# Designing a nanobody against a UPF0758 domain

The site on this UPF0758 domain-containing protein from Micrococcaceae mixes acidic, basic and hydrophobic side chains across helices and loops. A binder must cover the greasy patches while finding partners for the polar groups it takes away from water. All structures and outcomes here come from computer prediction, with no laboratory test behind them.

Target: MREHTSIAQMSIGDRPRERLLSVGIRRLRDVEVLAVIIGSGIRSCSSVELAARILHRTSGAAGLAEASLEQLLEVDGVGPALAMRIVAGSELSRRAARRAKG

Starting nanobody: EVQLQASGGGFVQPGGSLRLSCAASGYNSSIFDMGWFRQAPGKEREFVSAIESGEDGPTYYADSVKGRFTISRDNSKNTVYLQMNSLRAEDTATYYCAPIYVYSGGYQPLFKDYWGQGTQVTVSS

Computed backbone of the complex, before any changes:
């Protein structure tokens, strides 16, 4: 296996978004799912690296579901737009789960 | 902060066995893919083995260790293991563990400068 330092060095089929299309959402690892939500990384940090920072801070996907806007803003590389997108997505999922449980 | 501690190294004769452990402090190692790497003096660090996150995640091995080494994960202990059998002189190195992202044909380290101190494995007659 070869070490890579950015997602741009990966083949297109290995990128999380393309893996989603080829193998389906349920086959993606948590870091990949979050990388898809993030979309593009920043200059110094790929979407996968940024996803890892977030999941480390929240101790996994369960903690991400409970994360506050303020907690997410503390993560290096996470700006207001991304933090708001994550919190809003988590809230919509929470509402969906409650309504399904009904 | 991430703190990784590789342990279980030692001196062993050729053909012997060792089991290395990688314990994480301050984070849940089951979240990320984990890799084992090694570096002999004067050589570049090289990939040894990886295990994907998730239950029963796929495993990967360098050709030089396939069939002799087995990576495993115990999420209840927050620990990744490397069982090394049929050891050879060329396996002598400092072994490191790290959180990575595994993908087809490669891997990407997830955090800079979190390789830890490593554990020495020395195989000699």
């Amino acid at each position: 296996m070869r070490e890579h330092t950015s997602i741009a060095q990966m083949s297109i089929g290995d990128r999380p978004r393309e893996r989603l299309l080829s193998v389906g959402i349920r086959r993606l690892r948590d870091v990949e799912v979050l990388a898809v939500i993030i979309g593009s990384g920043i200059r110094s940090c790929s979407s996968v690296e940024l996803a890892a920072r977030i999941l480390h801070r929240t101790s996994g996907a369960a903690g991400l579901a409970e994360a506050s806007l303020e907690q997410l803003l503390e993560v290096d590389g996470v700006g207001p737009a991304l933090a708001m997108r994550i919190v809003a997505g988590s809230e919509l999922s929470r509402r969906a789960a409650r309504r399904a449980k009904g | 902060e991430v703190q990784l501690q590789a342990s279980g190294g030692g001196f062993v004769q050729p053909g012997g066995s060792l089991r290395l452990s990688c314990a994480a402090s301050g984070y849940n190692s089951s979240i990320f893919d984990m890799g084992w790497f090694r570096q002999a003096p004067g050589k570049e660090r090289e990939f040894v083995s990886a295990i994907e996150s998730g239950e029963d995640g796929p495993t990967y091995y360098a050709d030089s260790v396939k069939g002799r080494f087995t990576i495993s994960r115990d999420n209840s202990k927050n620990t990744v293991y490397l069982q090394m059998n049929s050891l050879r002189a060329e396996d002598t190195a400092t072994y490191y563990c790290a959180p990575i992202y595994v993908y087809s044909g490669g891997y990407q380290p997830l955090f800079k400068d979190y390789w830890g101190q490593g554990t020495q494995v020395t195989v000699s007659s």

Residues are numbered sequentially along each chain, not by an antibody scheme. Each candidate is made from, and compared with, the baseline, meaning the best design so far. Edits always concern the binder, mainly its three binding loops, CDR1 to CDR3.

## Target R29 and the helix carrying H56

Problem. What does V to W at position 102, in CDR3, do?

Solution. The edit is predicted to diminish binding greatly. Binder V102 rests against target M1 and hydrogen-bonds through its backbone to target R29. With tryptophan, no reliable complex emerges, perhaps because the large ring cannot fit while the backbone stays in place.

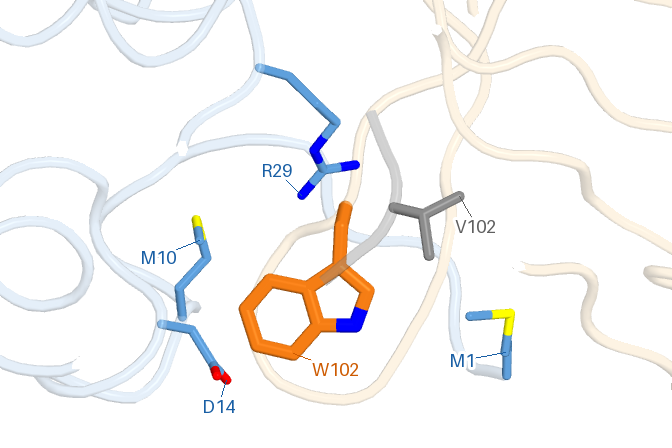
V to W at position 102, overlaid on the earlier pose near target M1 and R29, with the old side chain gray, the new one orange and target residues blue. Each close-up shows one of several predicted models, with close polar atoms joined by dashes; the text goes by what most predictions agree on, which may be fewer bonds.

Problem. How does D to L at position 33, in CDR1, fare?

Solution. This candidate is a far poorer predicted binder. The original aspartate forms a salt bridge with target R29, and the leucine version finds no dependable pose. Leucine is similar in shape but uncharged, which suggests that the charge pairing matters.

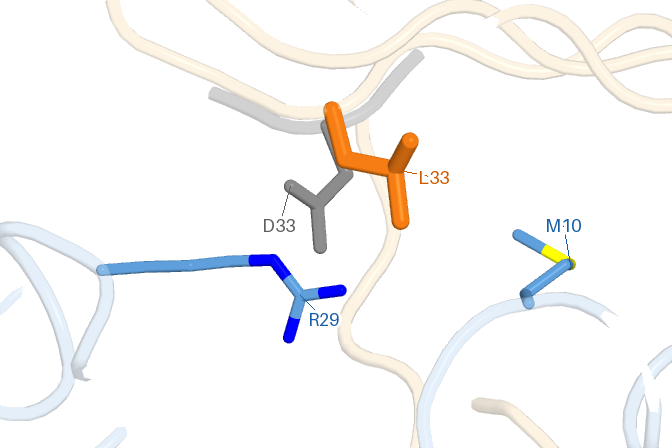
D to L at position 33, with target M10 and R29.

Problem. What follows from Y to N at position 27, in CDR1?

Solution. The predicted effect is positive, and this candidate becomes the baseline. Tyrosine lies against target H56, whereas asparagine meets target S59 and hydrogen-bonds to its backbone. Binder N28 now bonds to H56, binder Y101 to the target's D14 backbone, and binder K112 pairs with target E49. The smaller side chain may let the whole binder settle differently.

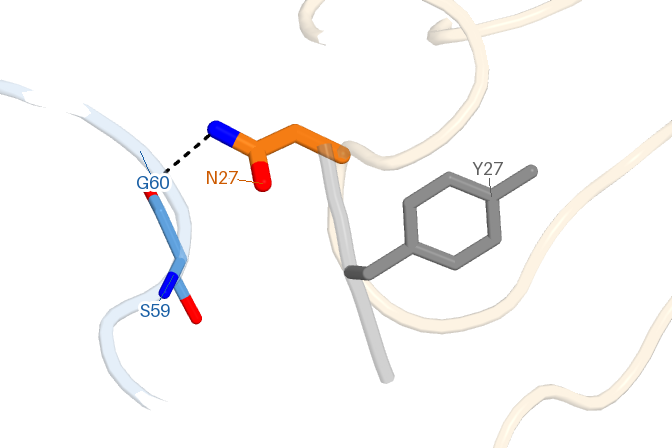
Y to N at position 27, with target S59 and G60.

Problem. What happens with F to Y at position 32, also in CDR1?

Solution. The result is far inferior by the score. Phenylalanine covers target A52, L55 and H56. Tyrosine keeps A52 and hydrogen-bonds to H56, but loses the packing on L55 and H56. Binder N27 also swings from S59 to H56, and binder N28 loses its bond there. The added hydroxyl seems to disturb a close hydrophobic fit.

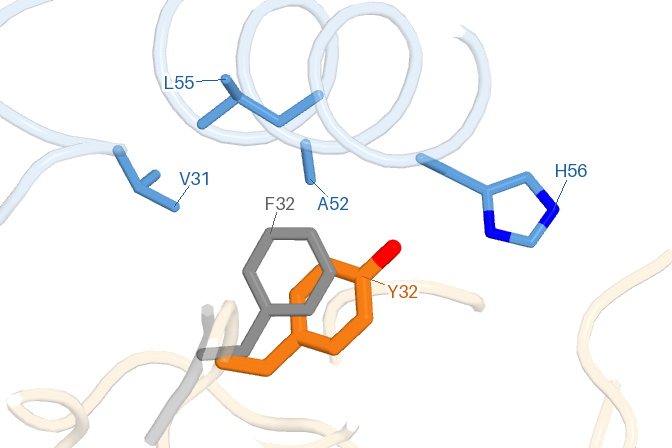
F to Y at position 32, with target A52, L55 and H56.

## The CDR3 tip and its neighboring loops

Problem. What comes of G to W at position 106, in CDR3?

Solution. Predicted binding is essentially unchanged, so the baseline stays. Glycine only grazes the target, while tryptophan lies against target E3, H4, S6 and I7. Binder Y101, however, trades target M10 and D14 for I12 and R15, and binder F47 leaves target M1. Gains and losses appear to cancel.

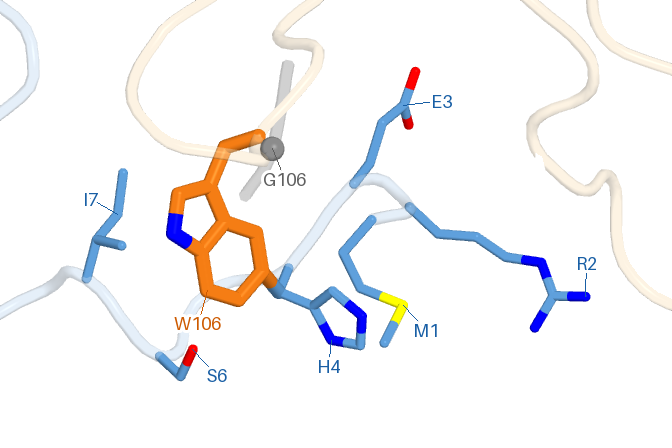
G to W at position 106, with target E3, H4, S6 and I7.

Problem. What about D to S at position 33, in CDR1, together with S to K at position 104, in CDR3?

Solution. The pair is expected to make a much weaker binder. The salt bridge to target R29 and position 104's backbone bond to target D14 both disappear, and neither new residue holds a lasting contact. The binder shifts, and CDR1 leaves target L55. Losing the aspartate could be enough, but the two edits cannot be separated here.

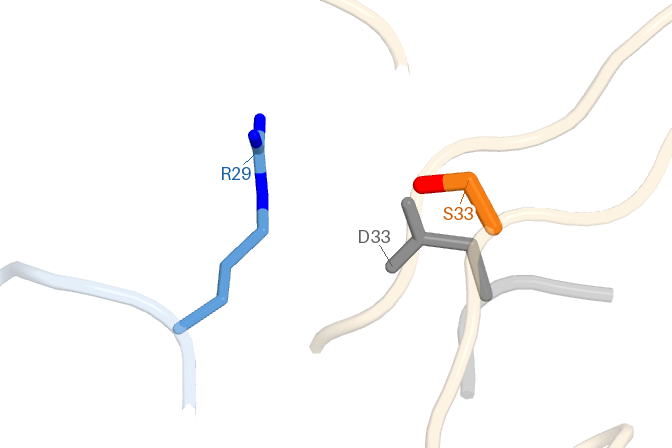
D to S at position 33, with target R29.

Problem. How does E to D at position 52, in CDR2, compare?

Solution. It is a poorer predicted binder. Aspartate keeps the salt bridge with target R29 but no longer lies along that side chain, and binder K112 loses its pairing with target E49. Charge alone seems insufficient, with glutamate's extra carbon probably supplying useful reach.

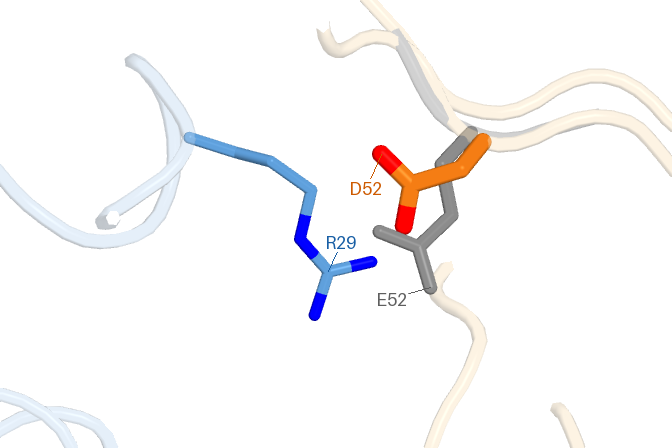
E to D at position 52, with target R29.

Problem. What is the effect of N to R at position 28, in CDR1?

Solution. The predicted effect is negative. Arginine preserves the hydrogen bond to target H56 and adds packing there, yet binder N27 lets go of target S59 and binder Y101 loses its bond to target D14. The longer side chain may gain its contact at its neighbors' expense.

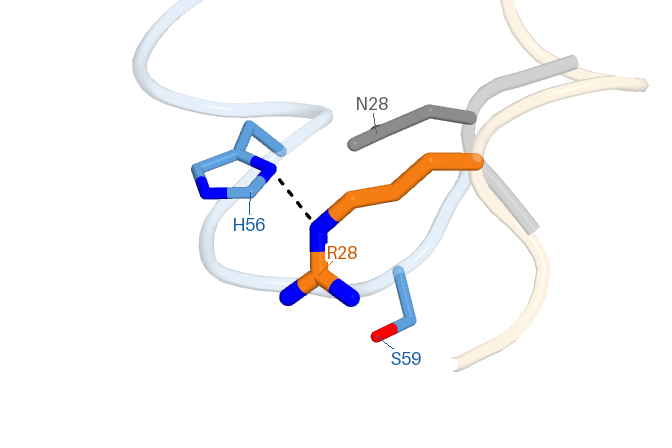
N to R at position 28, with target H56 and S59.

Problem. What does G to F at position 106, in CDR3, do?

Solution. The candidate is about level by the score and is not kept. Glycine skims target M1, R2 and H4, while phenylalanine merely brushes target R15 in a shifted pose. Contacts with target I12 and R15 replace others with M1 and M10. As with tryptophan, an aromatic ring seems to rearrange the interface without net benefit.

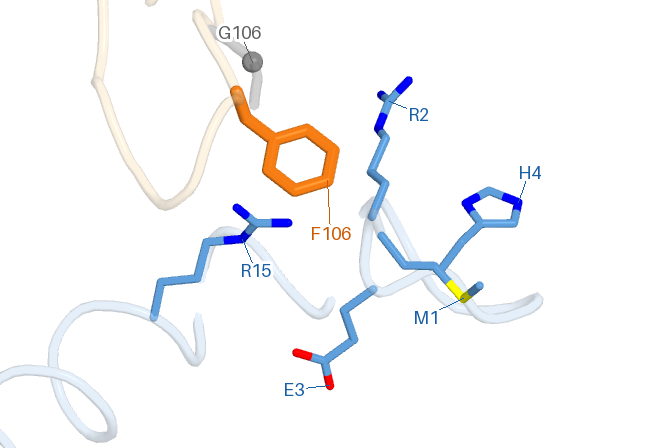
G to F at position 106, with target M1, R2, H4 and R15.

## CDR3 across the target's helices and tail

Problem. How does Y to N at position 101, in CDR3, turn out?

Solution. It is predicted to diminish binding severely. Tyrosine touches target M10, R29, V31, E32 and V48, and hydrogen-bonds to E32 and the D14 backbone. The asparagine version yields no credible complex. A short amide presumably cannot fill this space or span its polar partners.

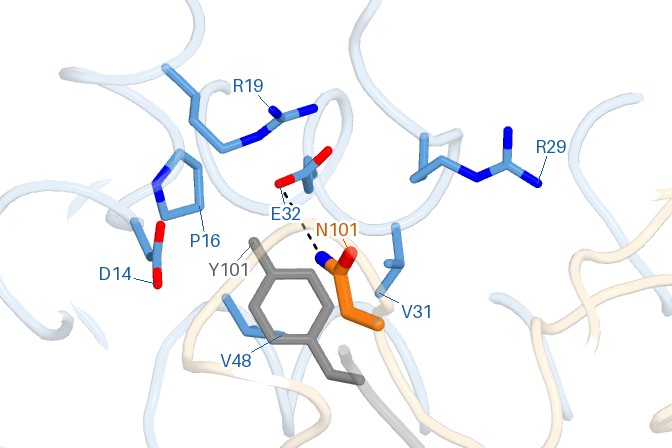
Y to N at position 101, with target D14, R29, V31, E32 and V48.

Problem. What results from S to N at position 53, in CDR2, with G to A at position 105, in CDR3?

Solution. This candidate is inferior by the score. Position 53 scarcely reaches target R29 either way, and alanine loses glycine's backbone hydrogen bond with target R2. Binder S104 gains a bond to target D14, but binder E52 stops packing on R29, binder F32 leaves target H56, and the K112 salt bridge to target E49 goes. Neither edit can be blamed alone.

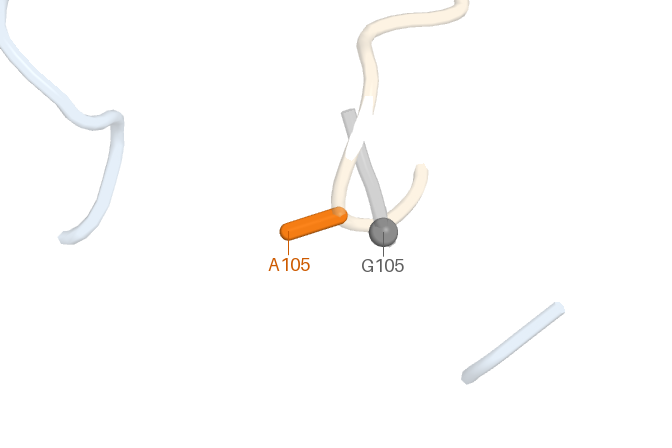
G to A at position 105, with no target residue near enough to be drawn.

Problem. What about D to N at position 33, in CDR1, with G to N at position 105, in CDR3?

Solution. The combination is a much poorer predicted binder. The baseline pairs D33 with target R29 and bonds the G105 backbone to target R2, but this candidate has no trustworthy pose. Removing the charge at 33 is a plausible cause, in line with the leucine and serine versions, although the second edit may contribute.

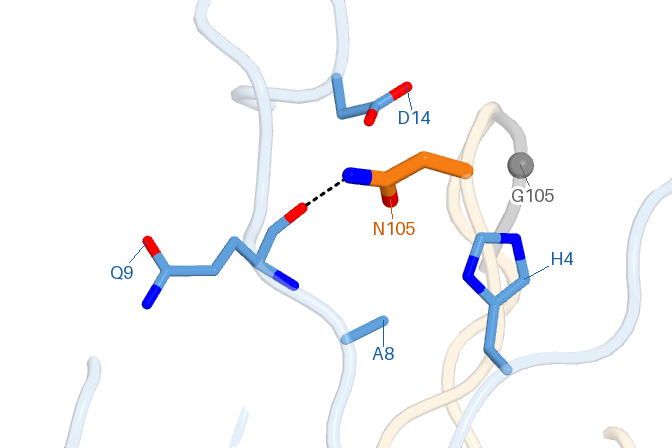
G to N at position 105, with target H4, A8, Q9 and D14.

Problem. What happens with Y to N at position 107, in CDR3?

Solution. A weaker binder is expected. Tyrosine lies along target M1, R2 and E3, with backbone hydrogen bonds to R2 and H4. Asparagine keeps no stable contact, the pose moves, and binder F47, Y60 and V102 all lose M1. The ring probably helps hold the target's N-terminal tail in this arrangement.

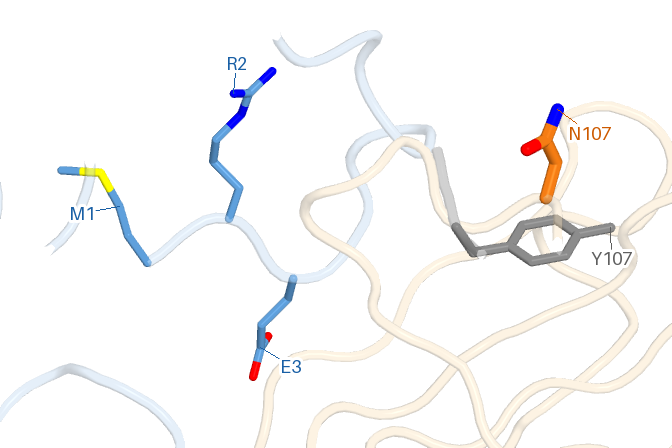
Y to N at position 107, with target M1, R2 and E3.

Problem. How does V to D at position 102, in CDR3, fare?

Solution. The predicted effect is strongly negative. Valine's contact with target M1 and backbone bond to target R29 give way to no convincing pose, despite the nearby positive charge. Taken with the tryptophan result, this suggests a position suited to a compact, nonpolar side chain.

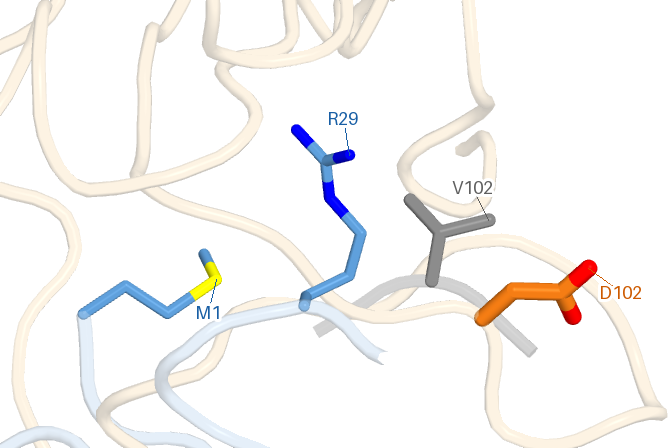
V to D at position 102, with target M1 and R29.

Problem. What follows from F to P at position 111, in CDR3?

Solution. The candidate is far inferior by the score. Phenylalanine sits on target A52 and H56, and with proline the complex cannot be placed reliably. Proline both removes the aromatic surface and constrains the backbone, and either could be responsible.

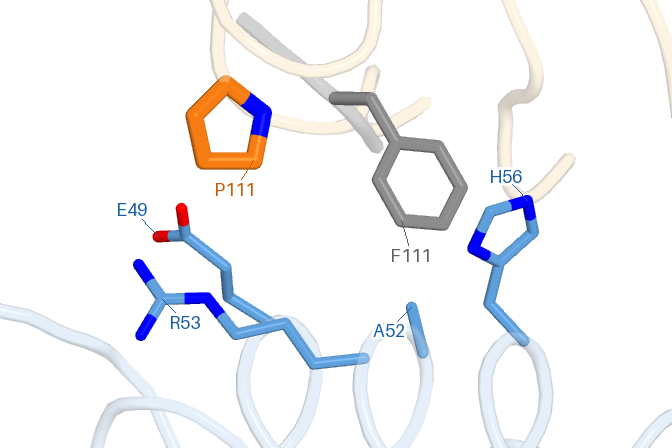
F to P at position 111, with target A52, R53 and H56.

Problem. What comes of Y to R at position 107, in CDR3?

Solution. Predicted binding stays about the same, and the baseline is retained. Like asparagine, arginine loses tyrosine's hold on the target's tail, and the pose moves. This time binder Y101 and Q108 reach target I12, and binder Y103 reaches target R15. These contacts may compensate, so the tyrosine is not indispensable.

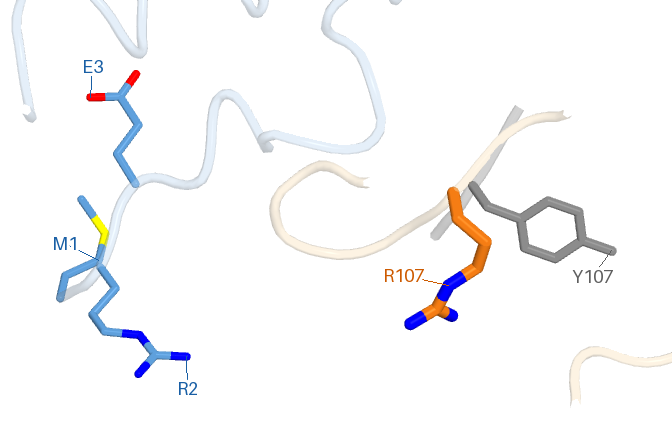
Y to R at position 107, with target M1, R2 and E3.

## The target's N-terminal segment and its surroundings

Problem. What does Q to Y at position 108, in CDR3, do?

Solution. The edit is predicted to boost binding and enters the baseline. Glutamine offers a hydrogen bond to target E49. Tyrosine also bonds to E49, adds bonds to target S46 and the T5 backbone, and packs against H4, T5, S6 and E49. A ring with a polar tip seems well suited to bridging tail and helix, even though binder S104 and G105 lose their backbone bonds to the target.

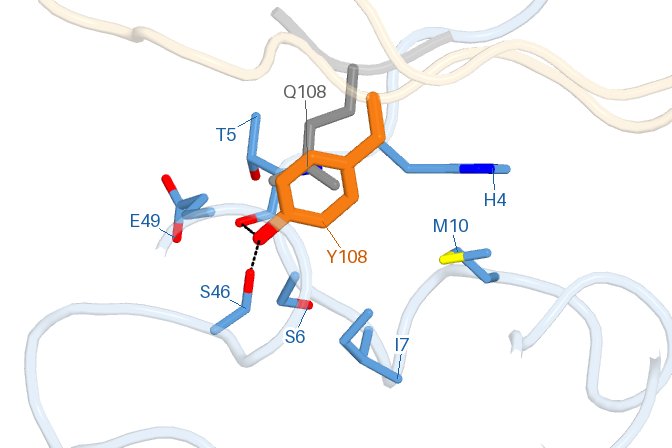
Q to Y at position 108, with target H4, T5, S6, S46 and E49.

Problem. What results from S to V at position 53, in CDR2, with G to S at position 105, in CDR3?

Solution. This is a better predicted binder, and both edits are carried forward. Valine packs against target R29, which serine hardly reaches. At 105, glycine's glancing contacts become hydrogen bonds from serine to target S11 and D14. Either edit or both may account for the gain.

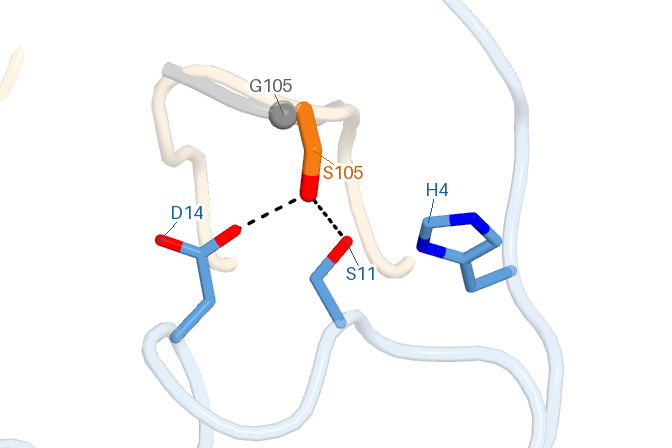
G to S at position 105, with target H4, S11 and D14.

## The whole interface

The best design overall carries N27, V53, S105 and Y108. It is expected to be a much stronger binder than the starting nanobody, and its interface is modelled with confidence.

Final nanobody: EVQLQASGGGFVQPGGSLRLSCAASGNNSSIFDMGWFRQAPGKEREFVSAIEVGEDGPTYYADSVKGRFTISRDNSKNTVYLQMNSLRAEDTATYYCAPIYVYSSGYYPLFKDYWGQGTQVTVSS

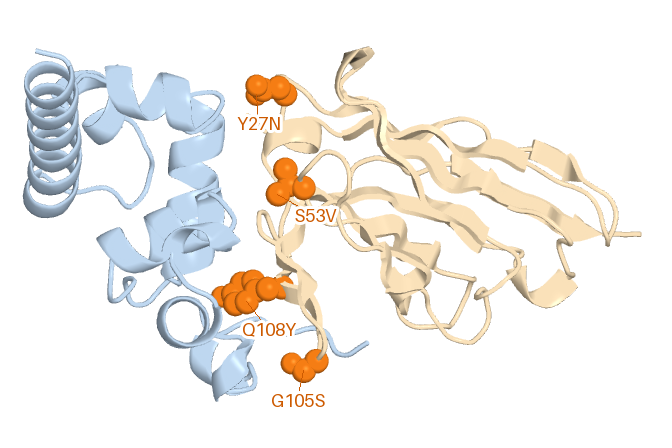
The final complex, with the target pale blue, the binder pale orange and the side chains that differ from the start as orange spheres.

Around target R29, the predictions favor two acidic partners on the binder: aspartate at 33 and the longer glutamate at 52. They also favor compact valine at 102, whose backbone bonds to the same arginine.

On the target's A52, L55 and H56 patch, they favor phenylalanine at binder positions 32 and 111, with asparagines at 27 and 28 nearby. Where greasy and polar groups mingle, tyrosine is preferred: binder Y101 by target E32 and V48, and binder Y108 between the target's tail and E49. Binder Y107 lines that tail, though arginine scores similarly. Valine at 53 and small, polar serine at 105 are supported only as a pair.

The predictions argue against neutralizing binder position 33, shortening 52 or 101, placing bulk or negative charge at 102, and using tyrosine at 32, arginine at 28, asparagine at 107 or proline at 111. Aromatic rings at 106 bring no predicted gain. They favor new contacts that leave the R29 charge pairs and the helix packing intact.